The target is the CRISPR-associated endoribonuclease Cas2 from Ferrovum.

Target sequence: MRLWMICYDITDDHARREMEKLLYGFGEKVNFTVFECTLQARQFDALWQRMVALINEGSDSLRAYPLCTWCEERVAFEGRGRRPGLPIDWII

Starting antibody Fv (heavy chain H:, light chain L:, each numbered sequentially): VH: QVQLQESGPGLVAPSQSLSITCTVSGFSLTSYPVNWVRQPPGKGLEWLGMIFDDGYTDYNSALKSRLSISKDNSKSQVFLKMNSLHTDDTARYYCARLGIGAYAYWGQGTTLTVSS VL: DIVLTQSPASLSASVGETVTITCRASGNILGLLAWYQQKQGKSPQLLVYSASNLEDGVPSRFSGSGSGTQYSLKINSLQPEDFGSYYCQHDLDSPSTFGGGTKLEIK

Predicted complex (target, then binder):
Amino acid sequence: MRLWMICYDITDDHARREMEKLLYGFGEKVNFTVFECTLQARQFDALWQRMVALINEGSDSLRAYPLCTWCEERVAFEGRGRRPGLPIDWII
Amino acid sequence: QVQLQESGPGLVAPSQSLSITCTVSGFSLTSYPVNWVRQPPGKGLEWLGMIFDDGYTDYNSALKSRLSISKDNSKSQVFLKMNSLHTDDTARYYCARLGIGAYAYWGQGTTLTVSS
Amino acid sequence: DIVLTQSPASLSASVGETVTITCRASGNILGLLAWYQQKQGKSPQLLVYSASNLEDGVPSRFSGSGSGTQYSLKINSLQPEDFGSYYCQHDLDSPSTFGGGTKLEIK
């Protein structure tokens, strides 16, 4: 399992909503068009293929950044966001 | 802690309209989508639709012409409205919060009976 | 629409037995399969998400597996509290769909 930050810029409304639904299956939305997803390597490969199918290469962009454990522990956040990993509302 | 609670009319006549309210606490409707699911007596679960954090809605295509989902973020309430009810709409109606790949948090559900 | 075909529709077993429930998807759902337990008169409770991850508080006798279009839930050493209904679900794309359910009854 590895934490990924996935962000996209998709111009077509229908494709953008399909991307959003897809990524909710794998992680949490942390900003407009930004998701944090904890994935096994095989899950990422399959997810990437599906995400690429939603992109128009001429107008859209898609990026995925793997975070190591050291990086994950040091993510800074402010506002409504939460520390990556287990949602805080589950730990009360 | 995350909680969802549905409230509705209980009994409604055919051809009338349904309005069910899901009141949430422990999270913000501006941060998480909410889904609606129903279960007819003795039968399985049927997804009705959802409302995204930004207010965009998506519906089960078989029911889309009769459904409307909306919310009031400041009141922490999500609303399900359904028109032109018939007896097949008799079910327990749930709201649920989307988590990672699944619905970890469900309301207790509210029963709707459509009968004259 | 992706259809989930769940089997068996009903199953009788004794305490201490091991059972397996299956869920077949009509298309690849990328491992995004959830399993729920529902007791009579109660809301569904999440057991497994993303095919094989146990929700917090779920006993380790439950395990999920599968990929692509074939998935299963295994319950080792059944306990009295495990009897009830079980549903699989995907939320990959619209509409989200549930399997038809499996009623697990005490023999």
């Amino acid at each position: 399992m590895r934490l990924w930050m996935i962000c996209y810029d998709i111009t077509d409304d229908h494709a953008r909503r399909e991307m959003e639904k897809l990524l909710y299956g794998f992680g949490e939305k942390v900003n407009f068009t930004v998701f944090e997803c904890t994935l096994q390597a095989r899950q990422f490969d399959a997810l990437w293929q599906r995400m690429v199918a939603l992109i128009n290469e001429g107008s859209d962009s898609l990026r995925a950044y793997p975070l190591c454990t050291w990086c994950e522990e040091r993510v800074a956040f402010e506002g409504r966001g939460r520390r990556p990993g287990l949602p805080i509302d589950w730990i009360i | 802690q995350v909680q969802l609670q549905e409230s509705g009319p209980g009994l409604v006549a055919p051809s009338q309209s349904l309005s069910i309210t899901c009141t949430v606490s422990g999270f913000s409707l501006t941060s998480y989508p909410v889904n609606w699911v129903r279960q007819p007596p003795g039968k399985g679960l049927e997804w009705l639709g959802m409302i995204f954090d930004d207010g965009y809605t998506d519906y089960n295509s078989a029911l889309k012409s009769r459904l409307s989902i909306s919310k009031d973020n400041s009141k922490s309430q999500v609303f399900l409205k359904m028109n032109s009810l018939h007896t097949d709409d008799t079910a327990r109606y749930y709201c649920a919060r989307l988590g990672i790949g699944a619905y970890a948090y469900w309301g207790q559900g509210t029963t709707l009976t459509v009968s004259s | 629409d992706i259809v989930l075909t769940q089997s068996p529709a009903s199953l009788s077993a004794s305490v201490g037995e091991t059972v397996t429930i299956t869920c077949r998807a009509s298309g690849n759902i990328l491992g995004l399969l959830a399993w729920y337990q529902q007791k009579q008169g109660k809301s569904p409770q999440l057991l497994v998400y993303s095919a094989s991850n146990l929700e917090d508080g779920v006993p380790s006798r439950f395990s999920g597996s599968g990929s692509g279009t074939q998935y299963s839930l295994k319950i080792n050493s059944l306990q009295p509290e495990d009897f009830g209904s079980y549903y699989c679900q995907h939320d990959l794309d619209s509409p989200s769909t549930f399997g038809g359910g499996t009623k697990l009854e005490i023999k």

All structures here are models, so every effect on binding is a prediction rather than a measurement.

The first round tries H:Y105->F, at a CDR-H3 tyrosine that only grazes the target's D89. The predicted verdict is neutral for binding, and the edit is not kept. The phenylalanine rests against the target's I92, and L:L92 picks up the target's L22. The hydroxyl seems to matter little here.

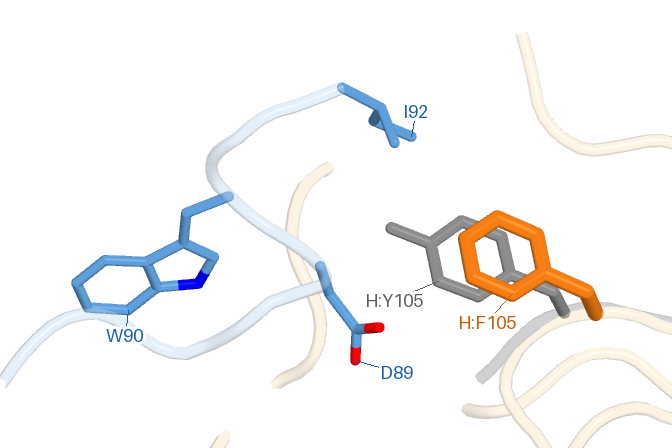
H:Y105->F near target D89, W90 and I92, with the old side chain gray, the new one orange and the target's residues blue. Dashes in these pictures mark polar contacts in a single prediction; the text counts only contacts that most of the models share.

Next is H:D53->H in CDR-H2, where the aspartate forms a salt bridge with the target's K29 while sitting near its like-charged E20. This variant is predicted to bind far worse and is dropped. The model finds no reliable pose, but the K29 pairing plausibly outweighs any repulsion from E20.

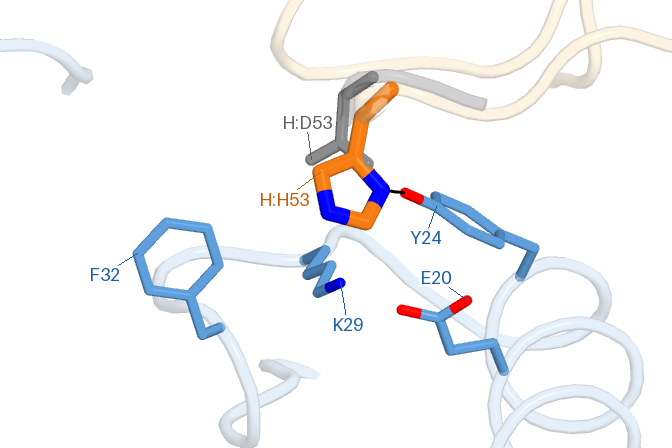
H:D53->H with target E20, Y24, K29 and F32.

H:P33->F replaces a CDR-H1 proline lying against the target's Y24. Predicted binding goes down, so the proline stays. The complex cannot be placed with confidence. Phenylalanine may be too bulky, or the loop may need proline's rigidity.

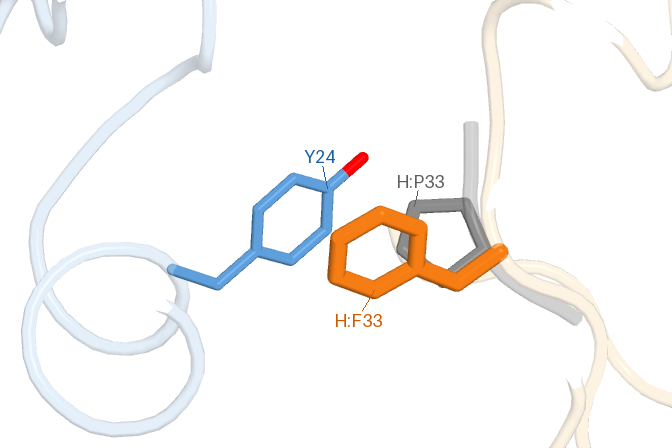
H:P33->F beside target Y24.

L:D91->N changes a CDR-L3 aspartate that just brushes the target's K21. With this edit the modeled complex appears more stable, and it becomes the best design so far. The asparagine barely reaches the target's G25, and H:I100 loses contact with its F26, so the contacts don't explain the gain. Perhaps an acid lacking a firm partner was costly to bury.

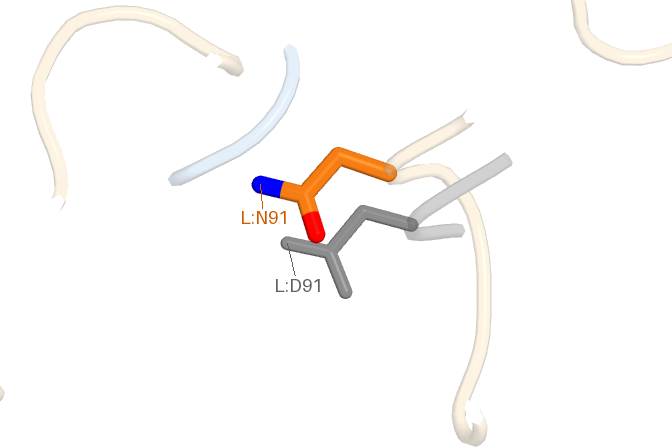
L:D91->N, with no target residue near enough to draw.

L:L30->M alters a CDR-L1 leucine that leans on the target's F26, A46 and R50. The computed verdict is stabilizing, and the edit joins L:D91->N in the best design so far. Methionine keeps those contacts and adds the target's L47, while H:D58 settles against its K21. The longer, flexible side chain probably reaches further into this hydrophobic patch.

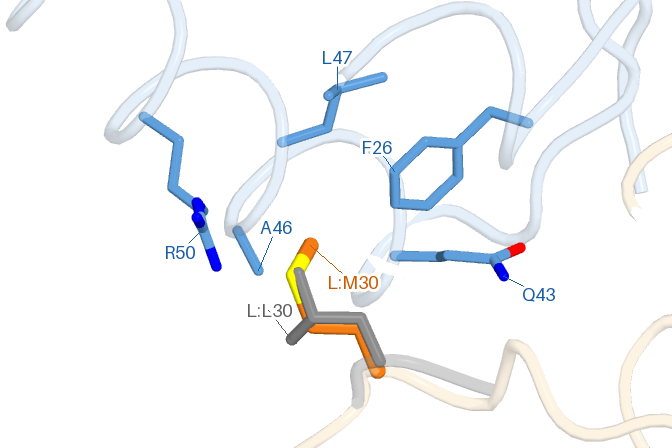
L:L30->M among target F26, Q43, A46, L47 and R50.

H:P33->D returns to the proline on the target's Y24. The variant is expected to bind far worse and is discarded. Again no trustworthy pose emerges. Taken with the phenylalanine result, this suggests the site suits a compact, nonpolar ring and tolerates an acid even less than bulk.

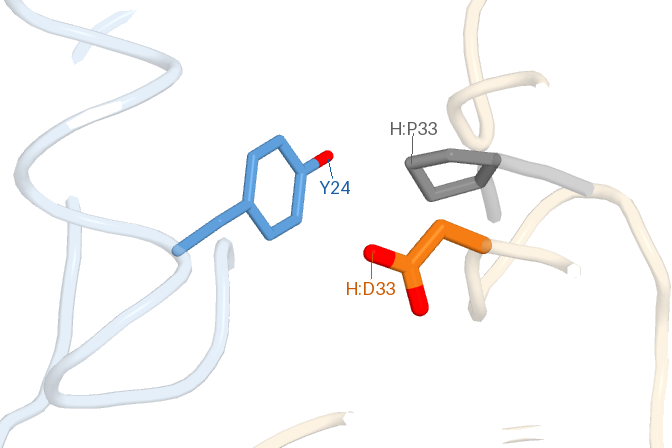
H:P33->D beside target Y24.

L:D93->Y swaps out the CDR-L3 aspartate that forms a salt bridge with the target's R50. Predicted binding falls below the best design so far, which stands. Tyrosine does lie against R50, but the pose shifts and H:D58 no longer nestles against the target's K21. Aromatic packing seems a poor substitute for the charge pair.

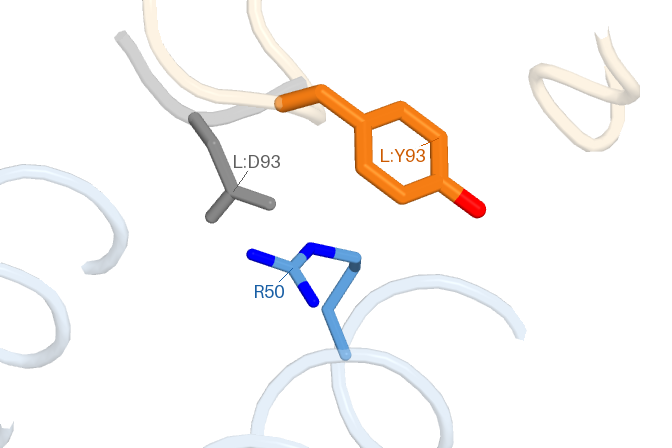
L:D93->Y at target R50, with the old binder laid onto the new pose.

L:S94->N edits a neighboring serine with no lasting target contact. The modeled complex appears about as stable as before, and the edit is left out. In a shifted pose, the new asparagine and L:N91 both hydrogen-bond to the target's K21, while H:D53 and H:I100 gain packing. However, K21 loses its contact with H:F52 and its salt bridge with H:D58. The lysine has apparently traded partners for no net gain.

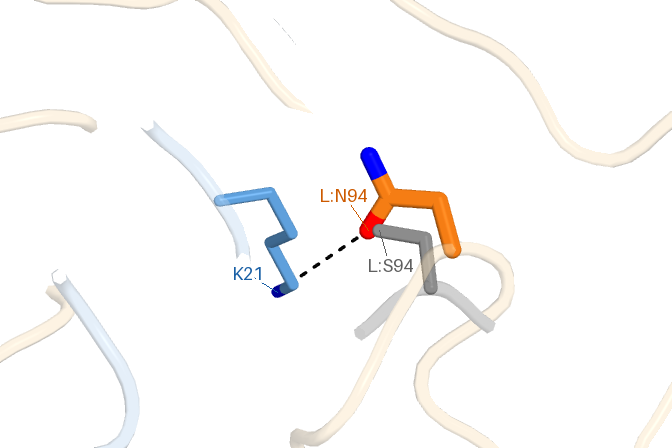
L:S94->N next to target K21.

L:D93->S revisits the aspartate paired with the target's R50. The prediction is destabilizing, so the aspartate remains. Serine makes no consistent contact, and gains elsewhere (H:T30 with the target's R80, H:I100 with its F26) don't compensate. With both a large and a small neutral residue falling short, the negative charge is probably what counts.

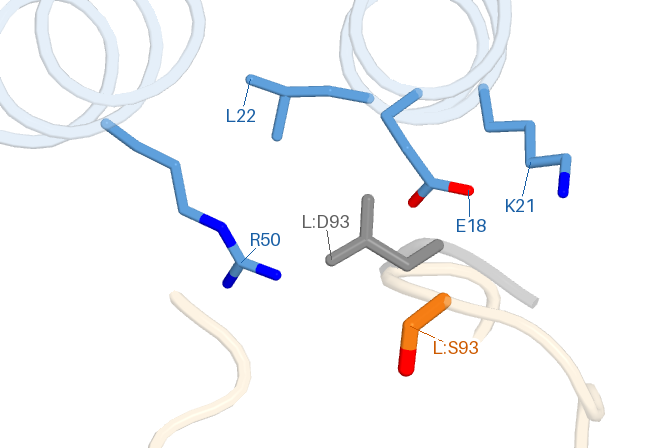
L:D93->S with target E18, K21, L22 and R50.

H:D58->S changes the CDR-H2 aspartate that lies against the target's K21 and forms a salt bridge with it. The variant probably binds worse, going by the model, and is set aside. Serine still hydrogen-bonds to K21, but a neutral hydroxyl likely holds a lysine less firmly than a carboxylate does.

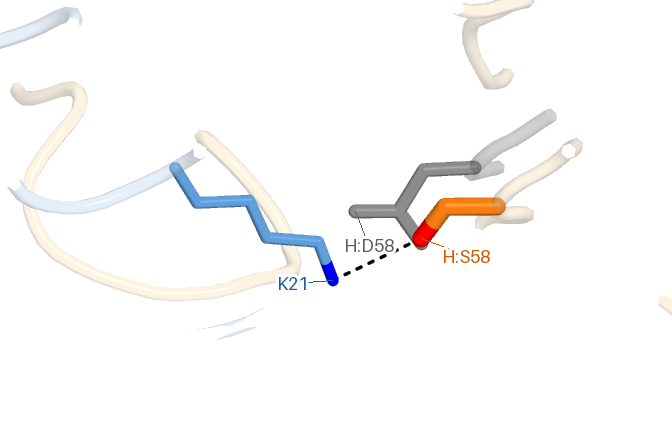
H:D58->S facing target K21.

H:S31->R replaces a CDR-H1 serine that touches and hydrogen-bonds to the target's R80. Computed binding is down, and the serine stays. Arginine still contacts R80 but loses the hydrogen bond, and bringing positive charges together may add to the cost.

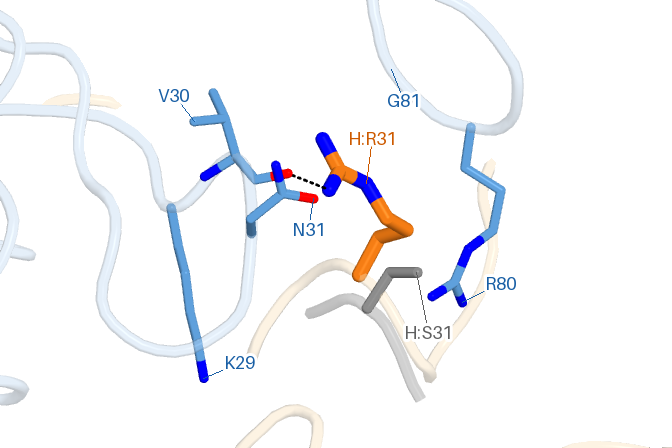
H:S31->R near target K29, V30, N31, R80 and G81.

H:D58->K reverses the charge on the aspartate paired with the target's K21. The modeled complex appears far less stable than the best design so far, so the edit is dropped. The new lysine leaves K21 and forms a salt bridge with the target's E18 instead. That seems to be a poor exchange, perhaps because K21 is left unpaired near another positive charge.

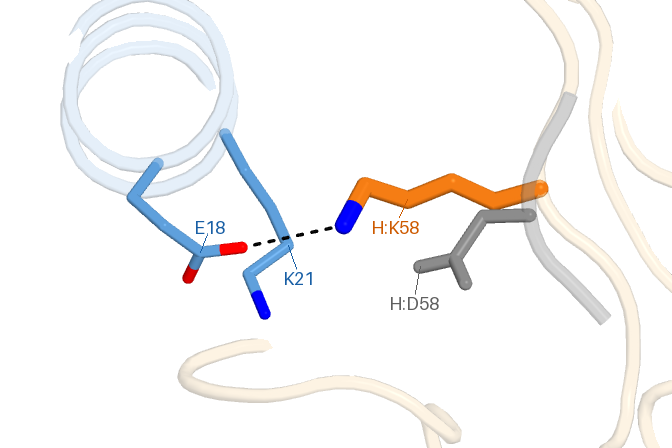
H:D58->K with target E18 and K21.

H:F52->Y adds a hydroxyl to the CDR-H2 ring that lies across the target's R17, E20, K21 and Y24. The predicted effect is neutral, and phenylalanine is retained. Tyrosine holds on to K21 and Y24 but lets go of R17 and E20. Elsewhere, H:Y32 gains a hydrogen bond to the target's E28, H:D58 loses its packing with K21, and L:D93 nears the like-charged target E18. Either ring seems to serve, perhaps because both cover K21 and Y24.

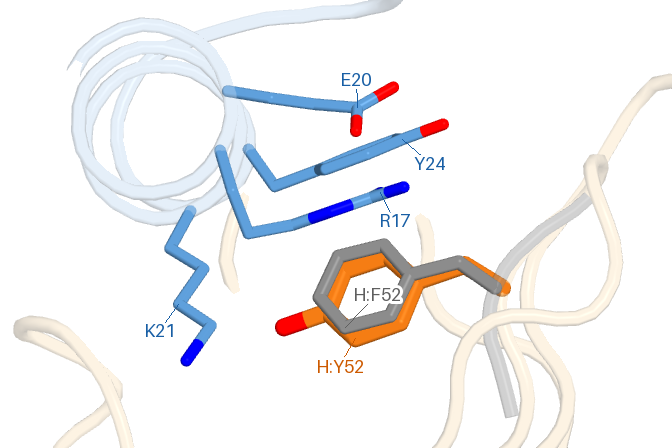
H:F52->Y against target R17, E20, K21 and Y24.

H:L98->K changes a CDR-H3 leucine resting on the target's Y24. This variant is predicted to bind far worse and is not kept. The lysine hardly reaches Y24, the pose moves, and L:M30 comes away from the target's L47. A charged group probably fits badly in the nonpolar cluster around that ring.

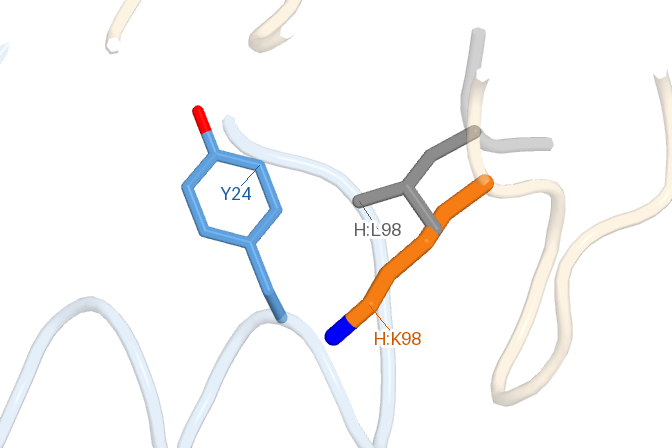
H:L98->K beside target Y24.

H:D58->R puts arginine in place of the aspartate that pairs with the target's K21. Predicted binding drops steeply, and the best design so far is unchanged. Arginine sits against K21, like charge to like charge, and the pose shifts. H:F52, H:L98 and L:L92 lose the target's E20, Y24 and R50 respectively, although H:D53 finds Y24 and L:L92 finds F26. The trend at this position looks electrostatic: negative does best, neutral worse and positive far worse.

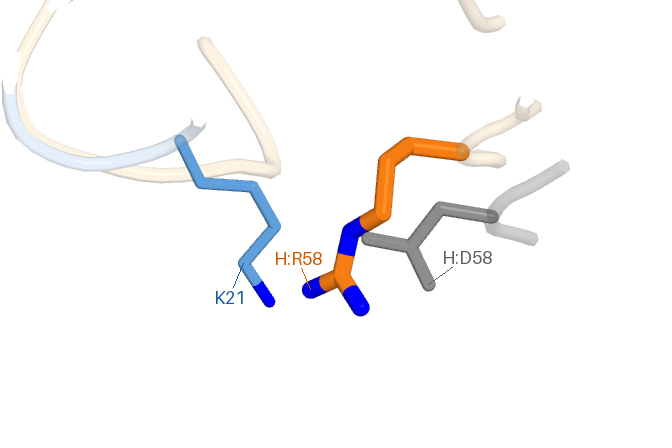
H:D58->R facing target K21.

L:L32->V shortens a CDR-L1 leucine that covers the target's G25 and F26. The modeled complex appears more stable, making this the best design so far. Valine keeps both contacts, while H:I100 and L:L92 now reach F26 and H:D53 presses against the target's K29. The smaller side chain may let the surrounding loops close in.

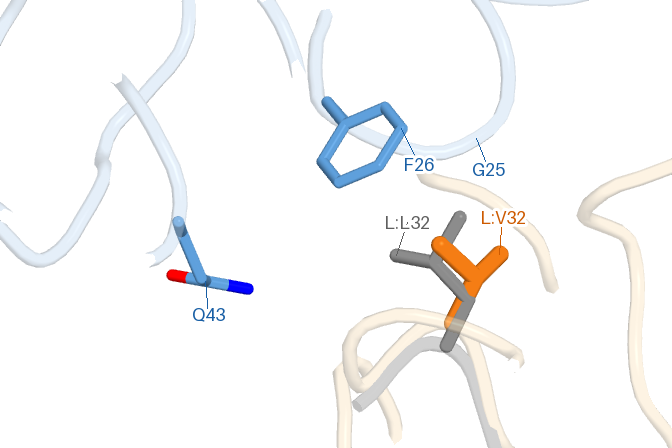
L:L32->V with target G25, F26 and Q43.

H:A104->G trims a CDR-H3 alanine that has no regular contact with the target. The computed verdict is neutral, and the edit is not adopted. Glycine makes no steady contact either, so the methyl group probably contributes little.

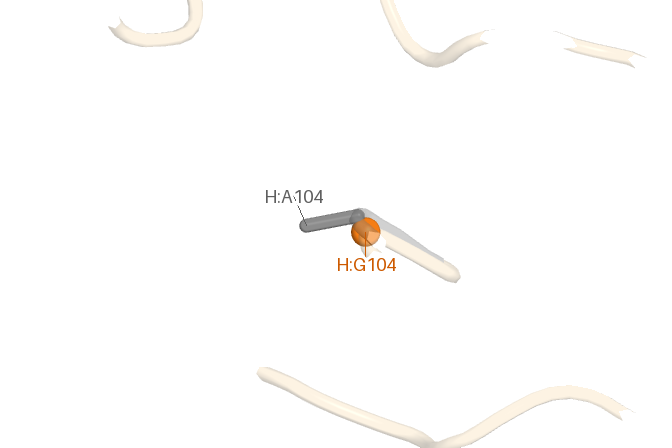
H:A104->G, with no target residue close enough to show.

The best design overall carries L:L30->M/L:L32->V/L:D91->N. It is predicted to bind far better than the starting antibody, with a confidently modeled interface.

Final sequence: VH: QVQLQESGPGLVAPSQSLSITCTVSGFSLTSYPVNWVRQPPGKGLEWLGMIFDDGYTDYNSALKSRLSISKDNSKSQVFLKMNSLHTDDTARYYCARLGIGAYAYWGQGTTLTVSS VL: DIVLTQSPASLSASVGETVTITCRASGNIMGVLAWYQQKQGKSPQLLVYSASNLEDGVPSRFSGSGSGTQYSLKINSLQPEDFGSYYCQHNLDSPSTFGGGTKLEIK

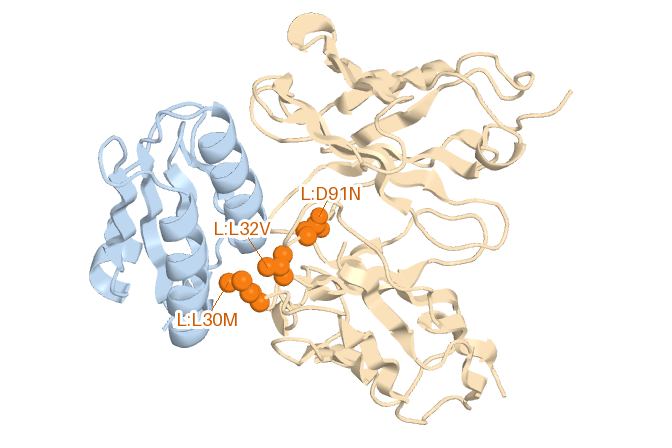
The whole final complex, with the target pale blue, the binder pale orange and the side chains that differ from the start as orange spheres.

For this target, the predictions favor a snug nonpolar center flanked by acids. The target's Y24 is held by H:P33, H:F52 (tyrosine does about as well) and H:L98, along with a backbone hydrogen bond from H:G101. Its F26 is surrounded by H:I100, L:M30, L:V32 and L:L92. On that side, the models prefer a flexible methionine at L:30 that reaches the target's L47, a compact valine at L:32 and a neutral asparagine at L:91.

Around the center, they favor aspartates facing the target's basic residues: H:D53 for K29, H:D58 for K21 and L:D93 for R50. H:D54 and H:Y56 also engage the target's R17, though neither is tested by an edit. The changes predicted to hurt are giving up one of the tested salt bridges, putting positive charge beside the target's K21 or R80, and introducing bulk or charge at H:33 or a lysine at H:98. A new contact alone is no sign of progress, since it can cost an existing one.